# Shaping a minibinder against an acylphosphatase

The target, an acylphosphatase from Acidobacteriota: MGRRNCPPGFHGRTRHLRRKKGDASATIFGLVSETRLAKRYFVSGTVQGVGYRFFTQRAAEKLGIGGFVRNLWDGRVEVLAIGTPEQHKELRRLLERGPIGSDVTVVLEEPAAVEAQYEGGFVIHPSA

The starting binder, 73 residues long: PSAEEIRKALEEIIYRMWEEYGVEYALSASLDDDGDIYLYLNDDYPEFSEEQAEAILDATQEAVEEALEELAQ

Modelled complex:
């Protein structure tokens, strides 16, 4: 019997605790942002030595996200991701779950600058 | 409060919930760059009933809201 590690169709529940009231999405008109933006993710928990970087690379490739993933010497995993807001939403969900064998506590998201060298693919970088 | 203060509080809450409910593979949190918090409960393990899942999320949300109020003081 195979273990469940299927990115599409997450089996789980998300509860959104909005800190800002009235921040409504602009998608009401059927408009979806195609603007690509860069975000940096820091993943905490038992996330090194469990296949997290390969999991992340595969997820990014399927989504069409550019960037990199690497281990940090403090035990976290860092992800630089370049994609649309919808691509980032999907990536965040995958990072929150992680691969079988990982235990994610917190995913921290920060804004980042777009770097052209990463728009064309997603790579695993050396540890930092 | 800073993002790092919130991240630290979230991580402490998540570890506590793991211990109380035995949900190490199932419960995580995220903090996005708009300051929004998401609580994620994976229901593959160990096939939580709907009532159990809601109770775990309710308890976690209450702990997060309490921590945020404390940090804002």
């Amino acid at each position: 019997m195979g273990r469940r590690n299927c990115p599409p169709g997450f089996h789980g529940r998300t509860r959104h605790l909005r800190r800002k009231k009235g921040d409504a999405s602009a998608t009401i008109f059927g408009l979806v942002s195609e603007t690509r933006l860069a975000k940096r993710y820091f993943v905490s928990g038992t996330v090194q030595g469990v296949g997290y970087r390969f999991f992340t690379q595969r997820a990014a490739e399927k989504l069409g996200i550019g960037g990199f993933v690497r281990n940090l010497w403090d035990g976290r995993v860092e992800v630089l991701a370049i994609g649309t807001p919808e691509q980032h939403k999907e990536l965040r969900r995958l990072l929150e779950r992680g691969p079988i064998g990982s235990d994610v506590t917190v995913v921290l998201e920060e804004p980042a600058a777009v770097e052209a060298q990463y728009e064309g693919g997603f790579v695993i970088h050396p540890s930092a | 409060p800073s993002a790092e203060e919130i991240r630290k509080a979230l991580e402490e809450i998540i570890y506590r919930m793991w211990e109380e409910y035995g949900v190490e593979y199932a419960l995580s949190a995220s903090l996005d760059d708009d300051g929004d918090i998401y609580l994620y409960l994976n229901d593959d393990y160990p096939e939580f009933s709907e009532e159990q899942a809601e109770a775990i999320l309710d308890a976690t949300q209450e702990a997060v809201e309490e921590a945020l109020e404390e940090l804002a003081q």

The site includes two target strands, around R13 to L17 and V104 to P111, and a helical patch bearing R92, E96 and R97. The binder pairs a strand with each target strand and lays helices alongside. All structures here are models, and all binding outcomes are predictions rather than measurements. Each candidate mutates the parent sequence, the best binder so far.

## 1. S28->M + Y40->L

On the binder's first strand, S28 meets target E96 and V104; on its second, Y40 lies against target G12, E96 and R97. Does this pair weaken predicted binding?

No, it strengthens it greatly and is carried forward. M28 spreads across target F10, E96 and V104 to V107, while L40 touches F10. Added nonpolar packing probably helps, though neither mutation is tested alone.

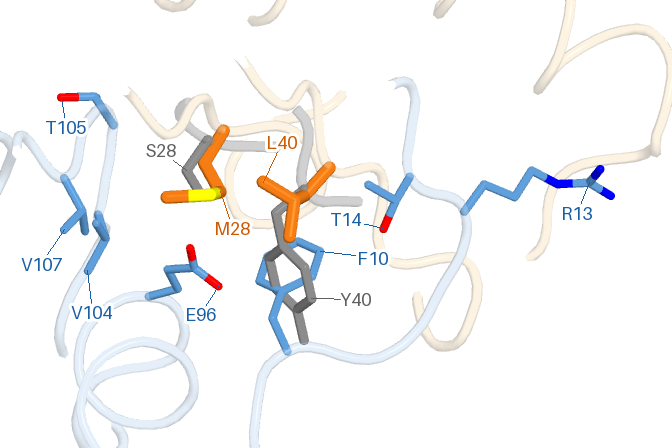
S28->M + Y40->L near target F10, E96, V104 and V107, with old side chains gray, new ones orange and target residues blue. Dashes in these pictures mark polar contacts in a single prediction; the discussion ignores those that don't recur across predictions.

## 2. D33->E + L40->R

Binder loop residue D33 forms a salt bridge with target K39 and touches E109 and E110; L40 touches target F10. Should these mutations be avoided?

No, they boost predicted binding, and both stay. E33 loses its bridge but gains a backbone hydrogen bond to target E109. R40 bridges to target E96 and hydrogen-bonds to T14. Either change could explain the gain.

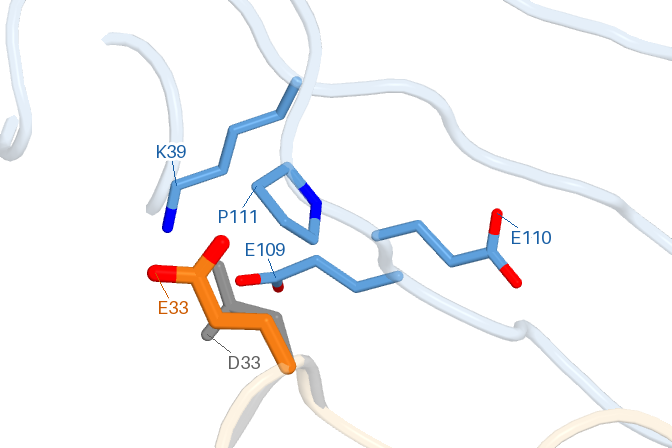
D33->E beside target K39 and E109 to P111.

## 3. P1->A + E50->L

The binder's P1 has no lasting target contact, while E50, in its second helix, pairs with target R13. Does this candidate give the target a stronger partner?

No, a weaker one in the model. A1 also stays clear, L50 only grazes R13, and binder E54 loses its bridge to that arginine. Lost charge pairing is a plausible cause.

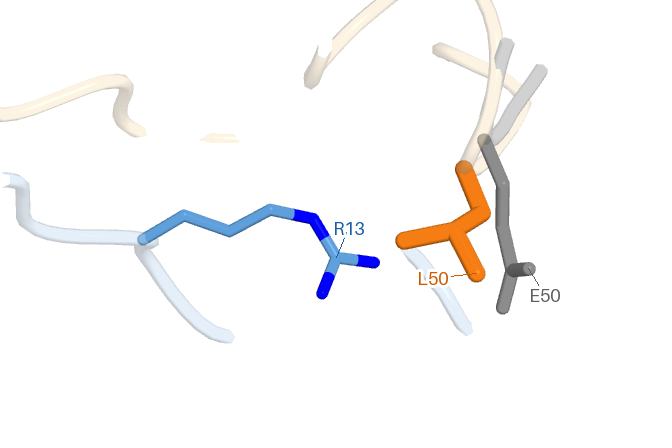
E50->L beside target R13.

## 4. E11->F + Q61->Y

Binder E11, in the first helix, hydrogen-bonds to target T105; Q61, in the second, does so to target R15. Do these substitutions make a weaker binder?

Yes, predicted binding is far weaker, and the model cannot place the binder reliably. Bulky rings may fit these polar contacts poorly, but the blame cannot be divided.

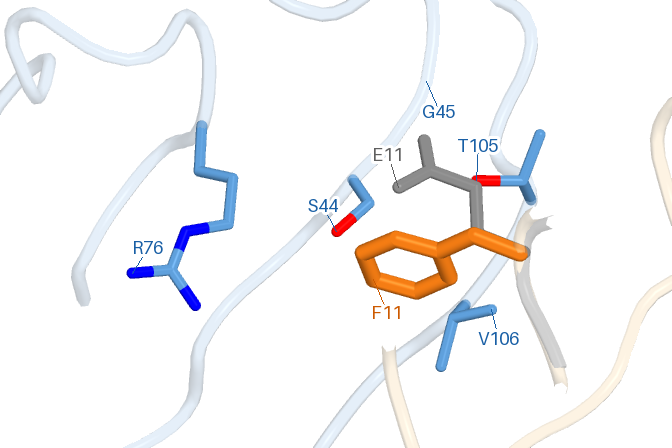
E11->F, overlaid on the parent's pose, near target S44, R76, T105 and V106.

## 5. L31->F

Binder L31 pairs its backbone with target V107 and E109 and rests its side chain on L108. Should phenylalanine be avoided here?

Yes, predicted binding drops sharply, with no trustworthy arrangement of the complex. Phenylalanine is also hydrophobic, so leucine's size and shape probably matter.

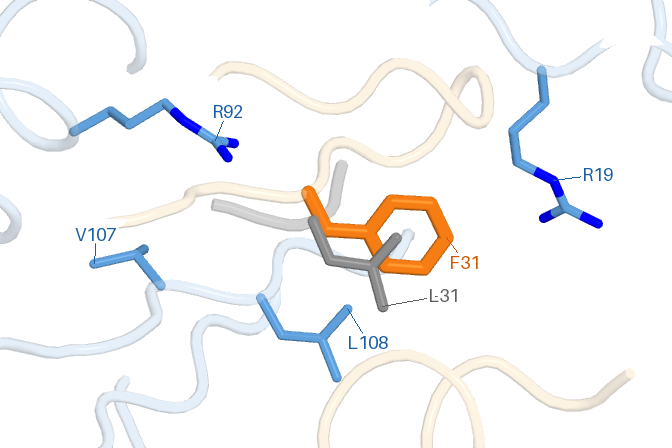
L31->F among target R19, R92, V107 and L108.

## 6. R40->S + N42->S

Binder R40 engages target T14 and E96, and loop residue N42 brushes target F10 and G12. Do two serines make a stronger partner?

No, a much weaker one is predicted. S40 keeps the T14 hydrogen bond and S42 gains one to target H11, but the E96 salt bridge disappears. That loss may outweigh the gain, though the mutations are not separated.

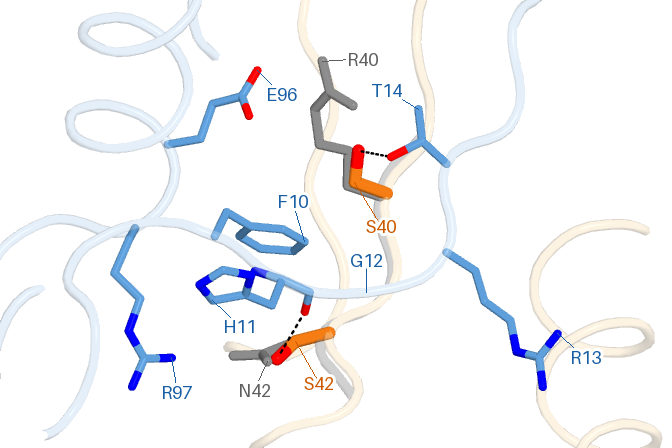
R40->S + N42->S near target F10 to T14, E96 and R97.

## 7. R7->K

In the binder's first helix, R7 hydrogen-bonds to target S44 and lies over V106 and L108. Does lysine weaken binding?

Yes, greatly, by the prediction. K7 still touches V106 and L108, but the S44 bond goes, and binder L10, W18 and M28 lose contacts with target valines. Arginine's broad tip may help seat the helix in a way that charge alone cannot.

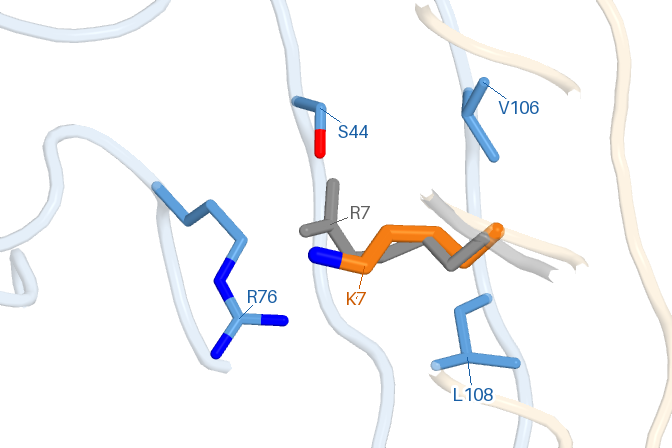
R7->K among target S44, R76, V106 and L108.

## 8. E54->D

Binder E54, in the second helix, forms salt bridges with target R13 and R15. Should a shorter acid be avoided?

Not necessarily; it is predicted to be about neutral, so the parent sequence stands. D54 keeps both bridges, suggesting that charge matters more than length here.

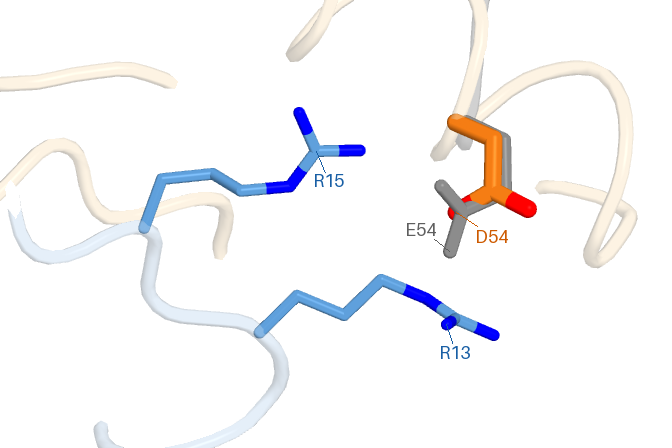
E54->D beside target R13 and R15.

## 9. D43->N

Binder loop residue D43 rests against target H11. Does removing its charge give a stronger partner?

No, a roughly equivalent one in the model, and D43 stays. N43 makes a backbone hydrogen bond with H11, while binder D36 loses its bridge to target R18. The charge at position 43 seems dispensable.

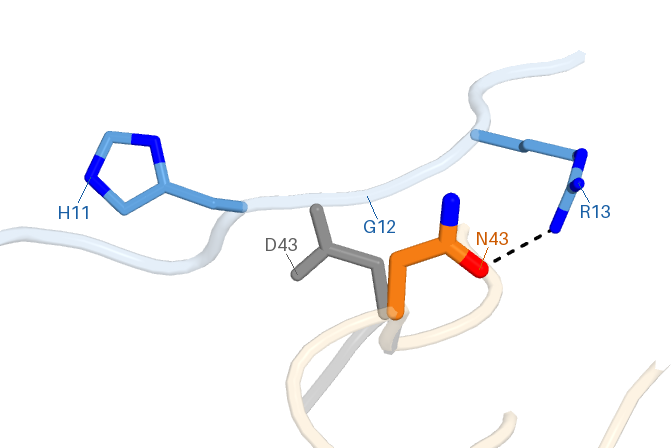
D43->N beside target H11, G12 and R13.

## 10. E54->A + L57->Q

Binder E54 pairs with target R13 and R15, and nearby L57 lies against both. Does replacing them weaken the binder?

Yes, it is predicted to be far weaker, with no dependable docking position. Alanine removes the charge and glutamine makes a nonpolar contact polar; either could loosen the hold on these arginines.

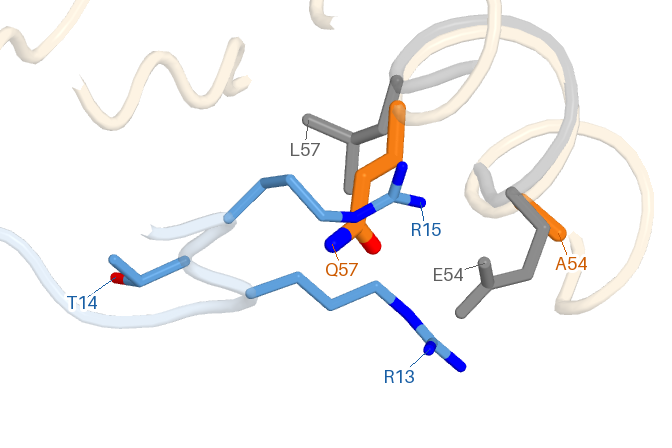
E54->A + L57->Q, overlaid on the parent's pose, near target R13 to R15.

## 11. S30->T + L31->E

On the binder's first strand, S30 hydrogen-bonds to target E96 and L31 sits on target L108. Should this pair be avoided?

Yes, expected binding falls steeply and the binder's placement becomes uncertain. A charge against nonpolar L108 is a likely problem, consistent with position 31 needing a well-fitted hydrophobic residue, though T30 may contribute.

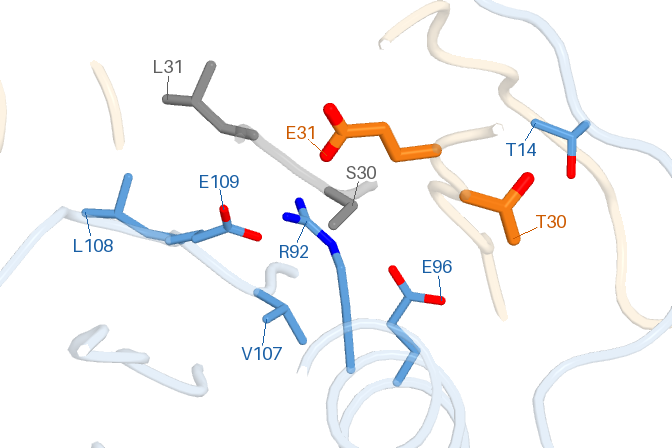
S30->T + L31->E, overlaid on the parent's pose, near target R92, E96 and V107 to E109.

## 12. E24->I

Binder loop residue E24 touches target D103, putting like charges close together. Does isoleucine make a stronger partner?

No, the prediction is a weaker one. I24 hardly reaches D103. Removing repulsion would ordinarily help, so the contacts do not explain this result.

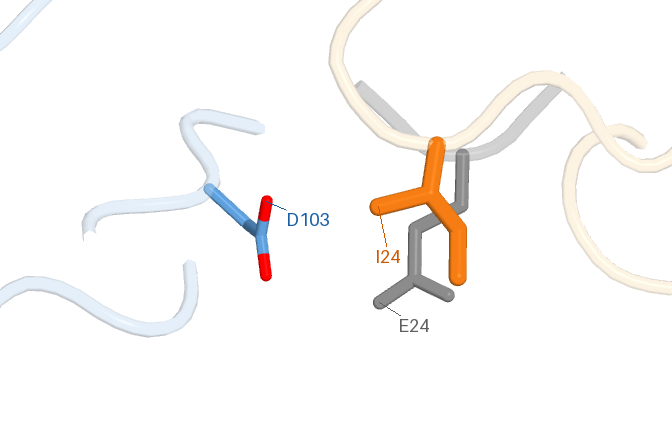
E24->I beside target D103.

## 13. Y25->G

In the same binder loop, Y25 leans on target D103. Does losing its side chain weaken binding?

No, predicted binding is stronger, and this becomes the parent sequence. G25 scarcely meets D103; binder S30 regains contact with target V107, while binder D36 loses its bridge to target R18. Glycine's flexibility may let the neighboring strand settle better.

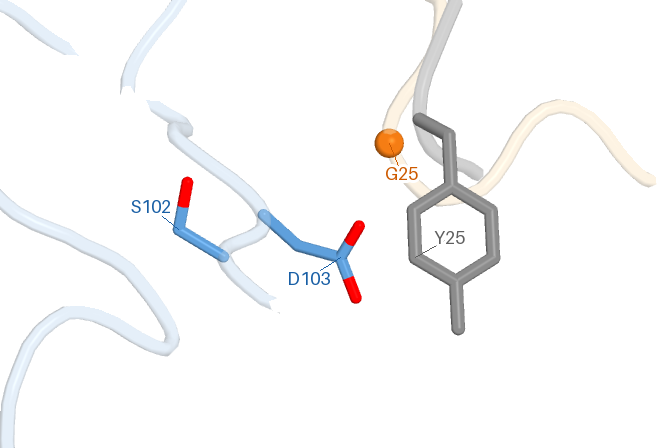
Y25->G beside target S102 and D103.

## 14. E4->D + D43->S

Binder E4, in the first helix, skims target R76 and L108; D43 now touches target G12 and bridges to R13. Should these mutations be avoided?

Not necessarily; the predicted effect is about neutral, and neither is kept. D4 remains peripheral, S43 bonds to target H11 through its backbone, and binder E11 shifts from target T105 to S44. Position 43 again appears tolerant.

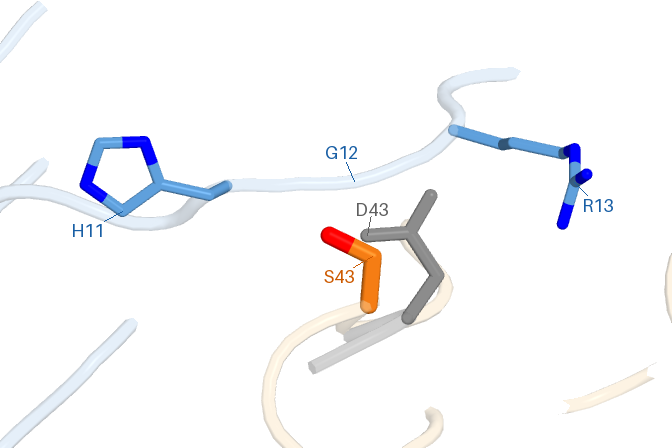
D43->S beside target H11, G12 and R13.

## 15. D36->L + E54->W

On the binder's second strand, D36 hydrogen-bonds to target H16 and the R19 backbone; E54 bridges to target R15. Do hydrophobic replacements give a stronger partner?

No, a far weaker one in the model. L36 merely touches target R18, and W54 lies against R13 and R15. Packing apparently cannot replace the polar bonds at one or both positions.

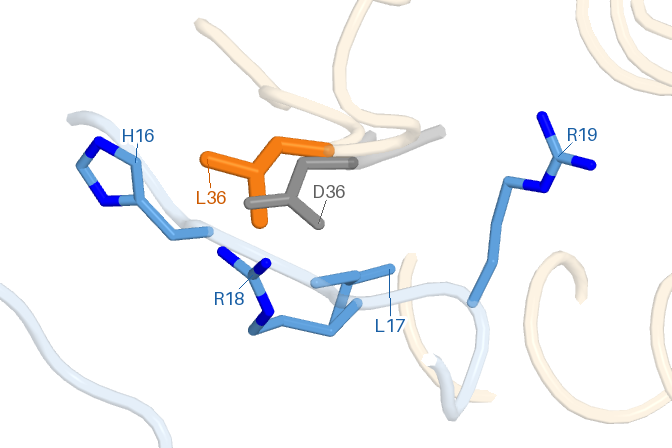
D36->L beside target H16 to R19.

## 16. I6->A + I14->L

In the binder's first helix, I6 lightly touches target R19 and I14 contacts target T105. Do these changes weaken binding?

Yes, the predicted loss is large. A6 has no persistent target contact. L14 still meets T105, but binder E11 loses its bond there and binder R7 leaves target L108. Altered packing may shift the helix, with either mutation responsible.

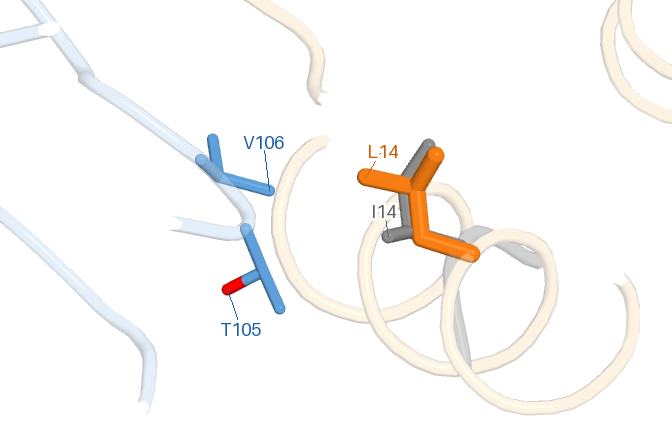
I14->L beside target T105 and V106.

## What the target wants

Candidate 13 is the best overall, predicted to bind far better than the start. It carries Y25->G + S28->M + D33->E + Y40->R: PSAEEIRKALEEIIYRMWEEYGVEGALMASLDEDGDIYLRLNDDYPEFSEEQAEAILDATQEAVEEALEELAQ

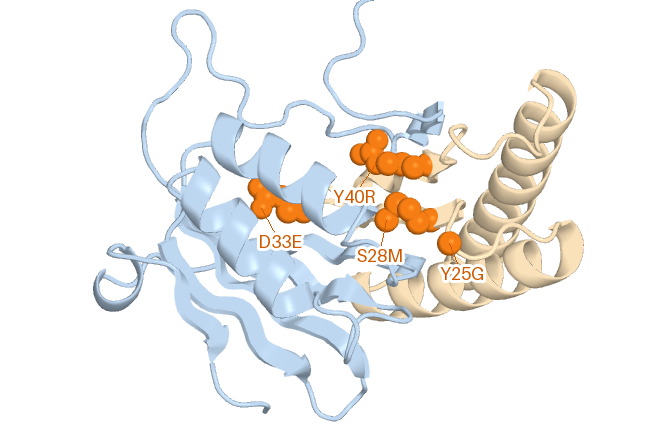
The final complex, with the target pale blue, the binder pale orange and side chains that differ from the start as orange spheres.

The predictions favor backbone pairing along both target strands, through binder A29 and L31 on one side and I37, L39 and L41 on the other. Over target V104 to L108, they favor fitted nonpolar side chains, including binder M28, L31 and I14, with arginine at 7 and a hydrogen-bonding residue at 11.

Elsewhere they favor polar complements: binder R40 facing target E96, D36 by target H16, and E50 and an acid at 54 near target R13 and R15, supported by L57 and Q61. Several of these preferences rest on paired mutations and remain tentative. The binder's loops do best with glutamate at 24 and glycine at 25, while position 43 accepts small polar residues.

The models argue against phenylalanine or a charge at 31, lysine at 7, and trading polar bonds for hydrophobic bulk.